# Editing a minibinder against a DUF2690 domain-containing protein

The target was a DUF2690 domain-containing protein from Amycolatopsis vastitatis.

Target sequence: MSHLNSGGDWSEAYVELRYSLKCHTAWARLSNAYGPDPGNFTGGYALIHRNSDLKQYRCDLVDAAENTSCYTAMVYDKDPITSSAYGFDHDWKLRHWVKAWTSPY

Starting binder sequence: QSPLERLTIFLINLTQDLLNAGTSFIYKNKLSKKTARQVMQAVKKIIEELWQAAKAGKVSSDFEAYRKSVLAAAKKRFEEIEKNN

All structures and binding outcomes described here were computed predictions rather than measurements.

## 1. Mutant p.Lys33Tyr

Swapping in p.Lys33Tyr was predicted to weaken binding, so the starting sequence remained the working design. Lys33, in the binder's second helix, had only grazed target Pro38 and Asn40. The mutant could not be placed reliably on the target, which left the cause unclear.

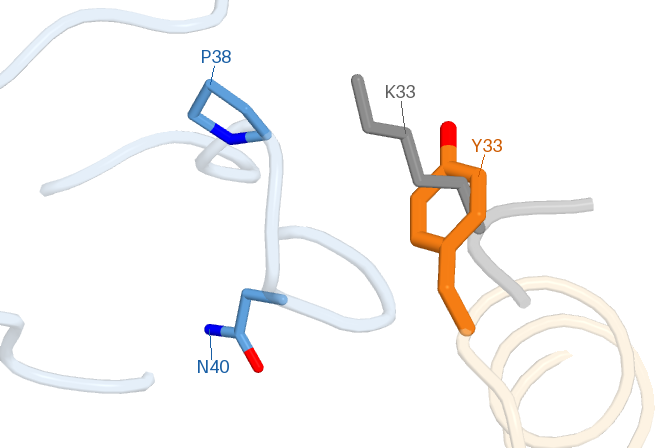
The p.Lys33Tyr edit, with the old side chain in gray, the new one in orange, and target Pro38 and Asn40 in blue. Each close-up shows one of several predicted models, with close polar atoms joined by dashes; the text follows the consensus of the predictions, so the two can differ.

## 2. Mutant p.Thr8Val

Modelling suggested that p.Thr8Val greatly hindered recognition of the target. Thr8, in the binder's first helix, had lightly touched target His49, Leu54 and Tyr86, and the mutant had no dependable binding pose. Valine has nearly the shape of threonine, so the hydroxyl may have mattered, although the contacts did not show how.

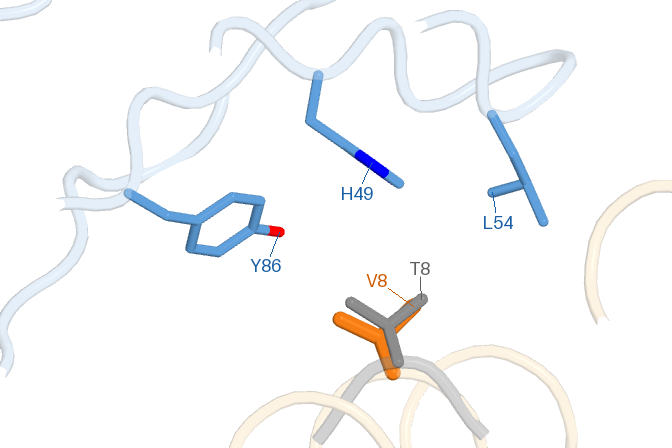
The p.Thr8Val mutant laid onto the earlier pose, with target His49, Leu54 and Tyr86.

## 3. Mutant p.Asn13Trp

Set against the working design, the p.Asn13Trp mutant was predicted to bind tighter. Asn13, in the first helix, had scarcely reached target Lys99, whereas tryptophan packed against it, probably because a broad ring can cover lysine's hydrocarbon stem. Binder Ala36 also gained contact with target Phe41. The edit was carried forward.

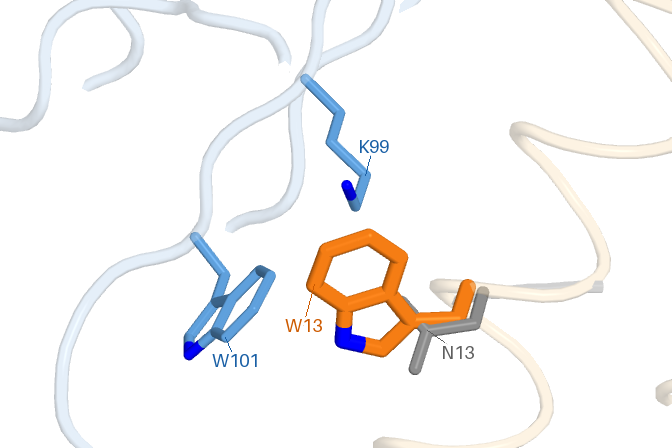
The p.Asn13Trp edit beside target Lys99 and Trp101.

## 4. Mutant p.Thr23Asn

For p.Thr23Asn, computed binding was far weaker than that of the working design. Thr23, in the first helix, had rested against target Trp97, and asparagine hydrogen-bonded to that residue instead. Binder Leu19 lost its backbone hydrogen bond to the same tryptophan, and binder Lys44 lost its packing on target Tyr45. The new bond apparently did not repay these losses.

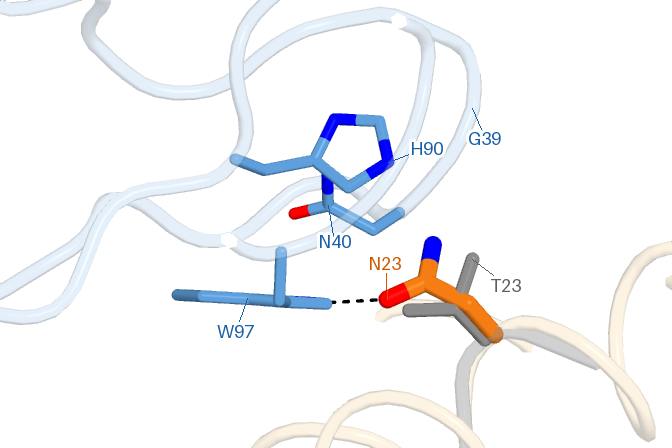
The p.Thr23Asn edit with target Gly39, Asn40, His90 and Trp97.

## 5. Mutant p.Asn20Tyr

When p.Asn20Tyr was modelled, it came out behind the working design. Asn20, in the first helix, had packed against target Trp97 and hydrogen-bonded to its backbone, while tyrosine made only glancing contact. A short amide seemed better suited to reaching this strand's backbone than a bulky ring.

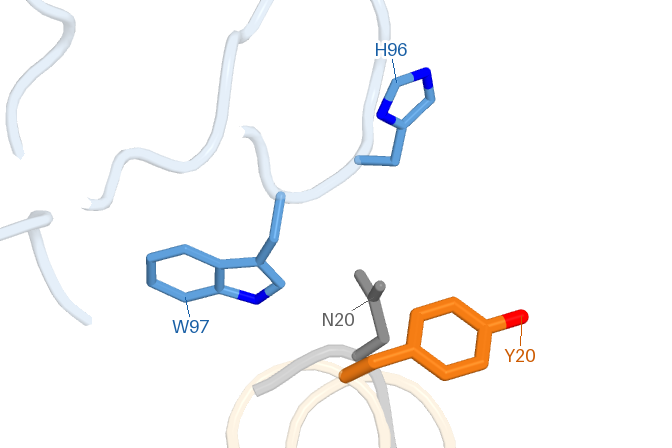
The p.Asn20Tyr edit near target His96 and Trp97.

## 6. Mutant p.Met40Ile

Introducing p.Met40Ile left the binder with weaker predicted binding. Met40, in the second helix, had spanned target Thr42 and Trp97. Isoleucine kept only the threonine contact, and binder Lys44 lost its hydrogen bond to target Thr42. The shorter, branched side chain probably lacked the reach of methionine.

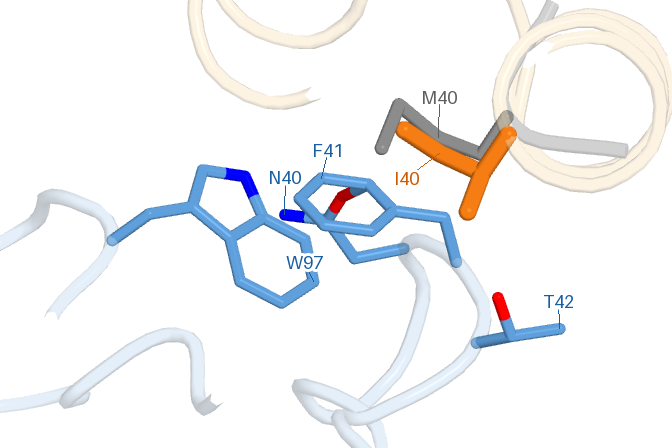
The p.Met40Ile edit with target Asn40, Phe41, Thr42 and Trp97.

## 7. Mutant p.Thr15Glu

The model suggested that p.Thr15Glu enhanced recognition of the target. Thr15, in the first helix, had packed against target Phe88. Glutamate kept that contact and added packing and a hydrogen bond with target Tyr45, plausibly because its longer chain brought an acceptor to the tyrosine hydroxyl. Binder Leu19 also gained contact with that tyrosine, and binder Tyr27 settled against target Gly39, hydrogen-bonding to its backbone. The edit joined the working design.

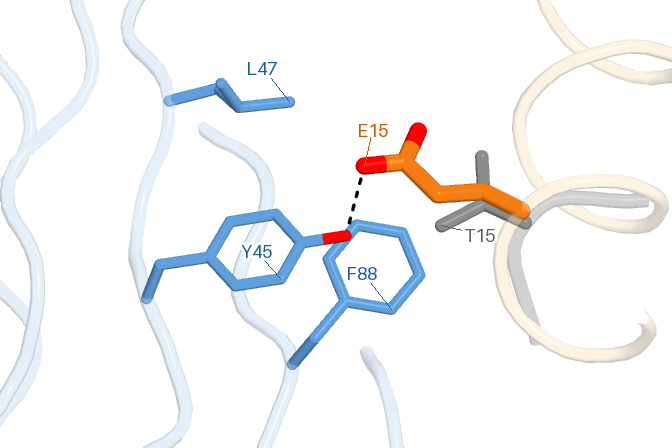
The p.Thr15Glu edit beside target Tyr45, Leu47 and Phe88.

## 8. Mutant p.Lys44Met

Compared with the working design, the p.Lys44Met mutant was predicted to bind far more weakly. Lys44, in the second helix, had formed a salt bridge with target Asp60, hydrogen-bonded to target Thr42 and the Gly43 backbone, and packed against target Thr42 and Tyr45. Methionine retained only the tyrosine contact, suggesting that this site needed a polar tip. Binder Thr23 and Tyr27 also lost their contacts with target Trp97 and Gly39, respectively.

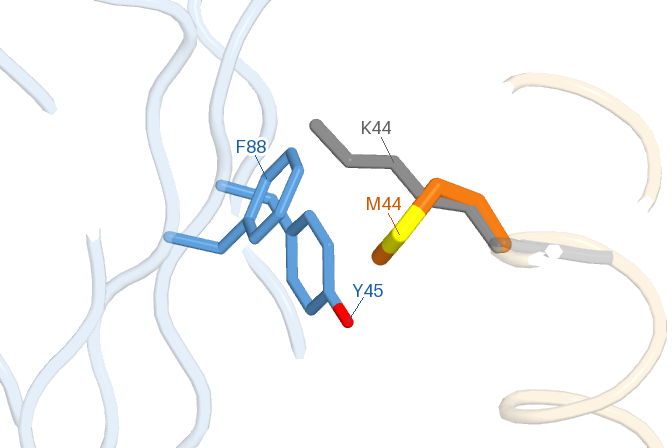
The p.Lys44Met edit near target Tyr45 and Phe88, with the old binder laid onto the new pose.

## 9. Mutant p.Gln16His with p.Arg37Ala

When p.Gln16His and p.Arg37Ala were modelled together, they came out ahead of the working design, and both were kept. In the first helix, His16 preserved glutamine's hydrogen bond to the target Trp97 backbone and added packing on that residue. It still lay against target Lys99 but no longer hydrogen-bonded to it. In the second helix, Arg37 had only brushed target Phe41, and Ala37 only brushed target Asn40.

Elsewhere, binder Ile9 gained contact with target Trp101, and binder Thr23 with target His90. Binder Tyr27 lost its hydrogen bond to target Gly39, while binder Lys44 left target Thr42 and approached the like-charged target Arg58. Neither edit was tried alone, so neither could take the credit.

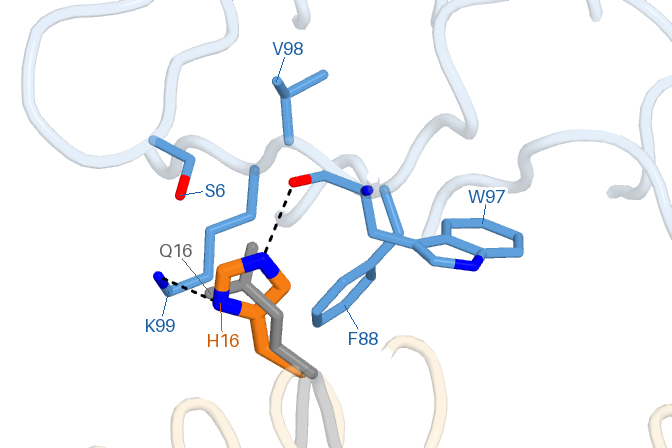
The p.Gln16His edit with target Ser6, Phe88, Trp97, Val98 and Lys99.

## 10. Mutant p.Leu31Ile

In the predictions, p.Leu31Ile came out level with the working design, and it was not kept. Leu31, in a binder loop, had barely reached target Asn40, and isoleucine made no consistent contact. There was probably little to gain or lose from so conservative an exchange at the rim.

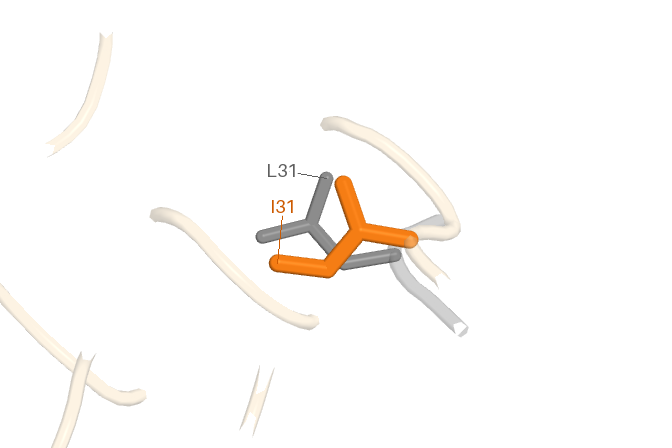
The p.Leu31Ile edit, with no target residue close enough to draw.

## 11. Mutant p.Leu19Ile

Swapping in p.Leu19Ile made predicted binding far weaker. Leu19, in the first helix, had nestled among target Tyr45, Phe88 and Trp97, with its backbone hydrogen-bonded to the tryptophan. No trustworthy pose emerged for the mutant. Since the two side chains are isomers, this aromatic patch probably selected for shape as well as hydrophobicity.

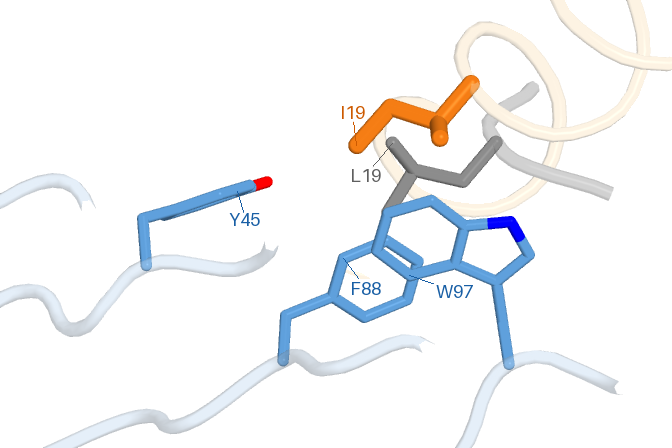
The p.Leu19Ile edit with target Tyr45, Phe88 and Trp97.

## 12. Mutant p.Lys44Gln

Modelling suggested that p.Lys44Gln left recognition about the same, and lysine stayed. Binder Lys44 had a salt bridge with target Asp60 but also lay against the positively charged target Arg58. Glutamine gave up the bridge and hydrogen-bonded to the arginine. That bond and relief from repulsion may have offset the loss, an option that nonpolar methionine lacked.

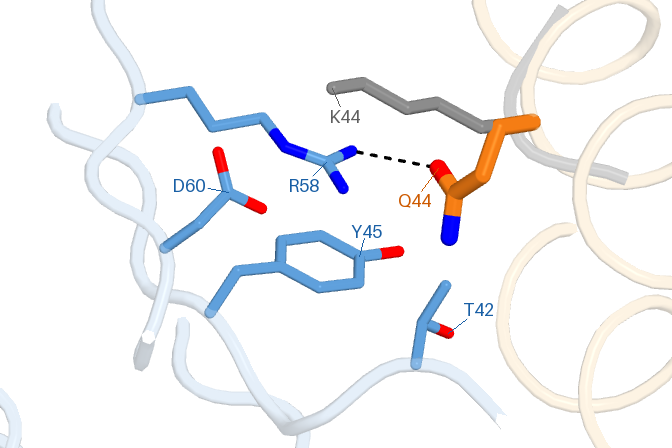
The p.Lys44Gln edit with target Thr42, Tyr45, Arg58 and Asp60.

## 13. Mutant p.Leu4Ser

Against the working design, the p.Leu4Ser mutant was expected to bind more weakly. Leu4, near the start of the first helix, had packed against target Leu54, whereas serine held no lasting contact. A small polar side chain was presumably a poor replacement in this hydrophobic pairing.

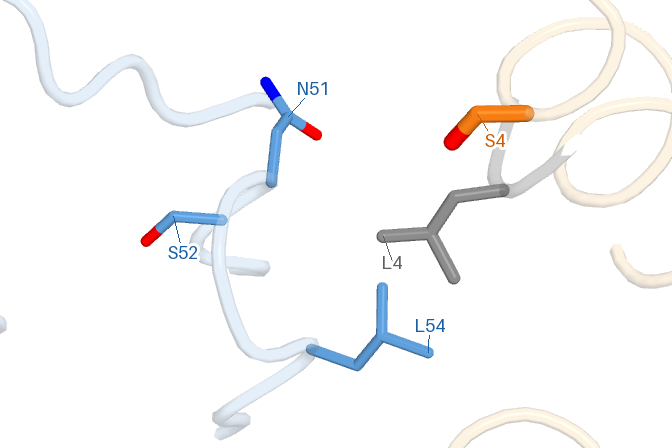
The p.Leu4Ser edit near target Asn51, Ser52 and Leu54.

## 14. Mutant p.Leu4Phe

For p.Leu4Phe, computed binding was weaker than that of the working design. Phenylalanine lost leucine's contact with target Leu54 and only skimmed target Asn51 and Ser52. Binder Thr8 gained packing on target Tyr86, but binder Ile9 came away from target Trp101. Together with the serine result, this suggested that leucine's particular size and shape mattered.

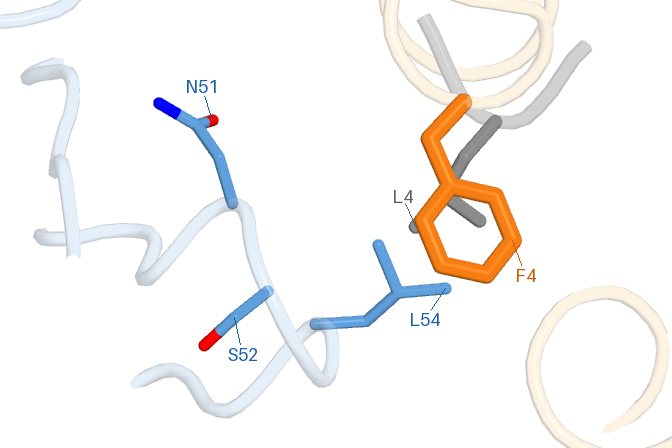
The p.Leu4Phe edit near target Asn51, Ser52 and Leu54.

## 15. Mutant p.Ile12Asp

When p.Ile12Asp was modelled, it fell far behind the working design. Ile12, in the first helix, had sat against target Tyr86, Phe88 and Trp101, and the mutant could not be positioned with confidence. Aspartate would remove hydrophobic surface and put a charge among these rings, which probably explained the loss.

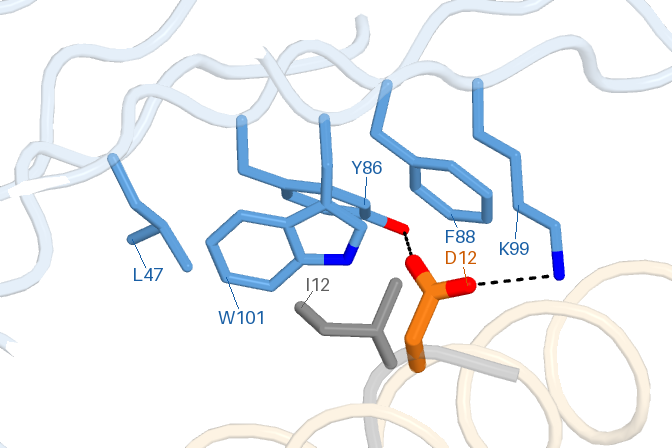
The p.Ile12Asp edit with target Leu47, Tyr86, Phe88, Lys99 and Trp101.

## 16. Mutant p.His16Ile

Introducing p.His16Ile left predicted binding about equal, and histidine was retained. Binder His16 had packed against target Trp97 and Lys99 and hydrogen-bonded to the tryptophan's backbone. Isoleucine packed against target Phe88 and Lys99 without that bond, and binder Asn20 lost its own bond to the same backbone.

Binder Trp13 replaced Ile9 against target Trp101, while binder Lys44 moved away from target Arg58 to meet target Tyr45 and hydrogen-bond to the target Gly43 backbone. These gains and losses appeared to cancel.

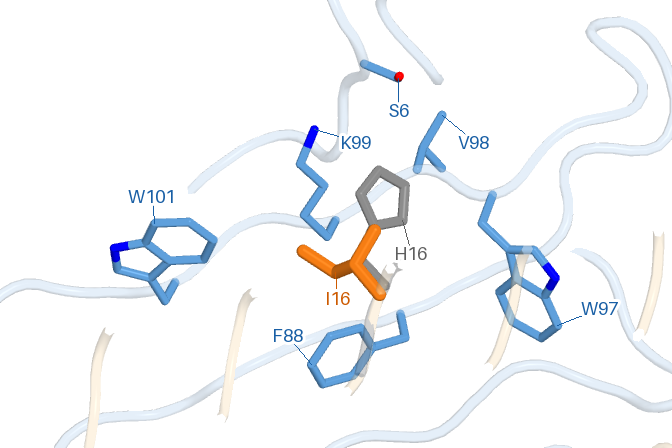
The p.His16Ile edit with target residues including Phe88, Trp97, Lys99 and Trp101.

## 17. Mutant p.Thr8Tyr

The model suggested that p.Thr8Tyr severely hindered recognition. Binder Thr8 had by now packed against target His49, and tyrosine met target Leu54 instead. Binder Glu5, Ile12 and Trp13 gained contacts with target Leu54, Leu47 and Tyr86, respectively. However, binder Ile9 and Ile12 lost target Trp101, and binder Glu15 lost target Phe88. The ring seemed to displace the first helix. Since valine had also fared badly, this position may have needed both small size and polarity.

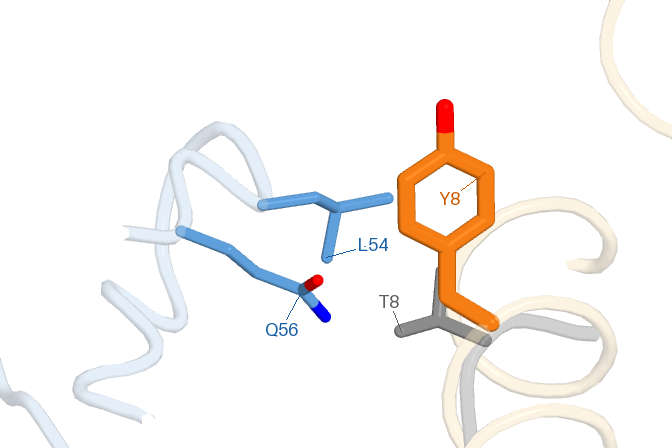
The p.Thr8Tyr edit near target Leu54 and Gln56, with the old binder laid onto the new pose.

## The final design

The best design was mutant 9, which carried p.Asn13Trp, p.Thr15Glu, p.Gln16His and p.Arg37Ala. It was predicted to bind far better than the starting design, and its interface was modelled with confidence.

Final binder sequence: QSPLERLTIFLIWLEHDLLNAGTSFIYKNKLSKKTAAQVMQAVKKIIEELWQAAKAGKVSSDFEAYRKSVLAAAKKRFEEIEKNN

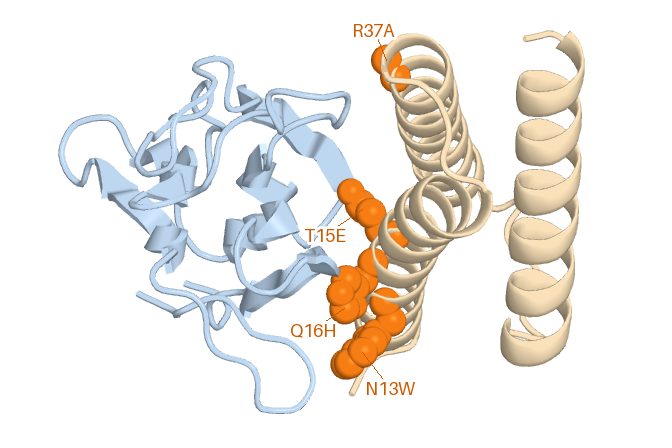
The final complex, with the target in pale blue, the binder in pale orange and the side chains that differ from the start as orange spheres.

## What the predictions favored

The predictions favored a first helix that laid aliphatic side chains across the target's aromatic strands. Binder Ile12 met target Tyr86, Phe88 and Trp101, and binder Leu19 met target Tyr45, Phe88 and Trp97. Binder Leu4 on target Leu54 and, from the second helix, the long Met40 on target Trp97 extended this hydrophobic surface.

Around that core, the favored binder residues were a broad aromatic at position 13 against target Lys99, glutamate at 15 to hydrogen-bond with target Tyr45, asparagine at 20 for the target Trp97 backbone, and threonines at 8 and 23. Binder position 44 appeared to need a long polar side chain near target Arg58 and Asp60, with lysine and glutamine about equal. Position 16 accepted histidine or isoleucine, and loop position 31 tolerated a conservative exchange.

Within the binder, the predictions argued most strongly against aspartate at 12, a nonpolar side chain at 44, valine or tyrosine at 8, isoleucine at 19 and asparagine at 23. They also disfavored tyrosine at 20 or 33, isoleucine at 40, and serine or phenylalanine at 4. On this target, even a side chain of nearly the same size was no safe substitute.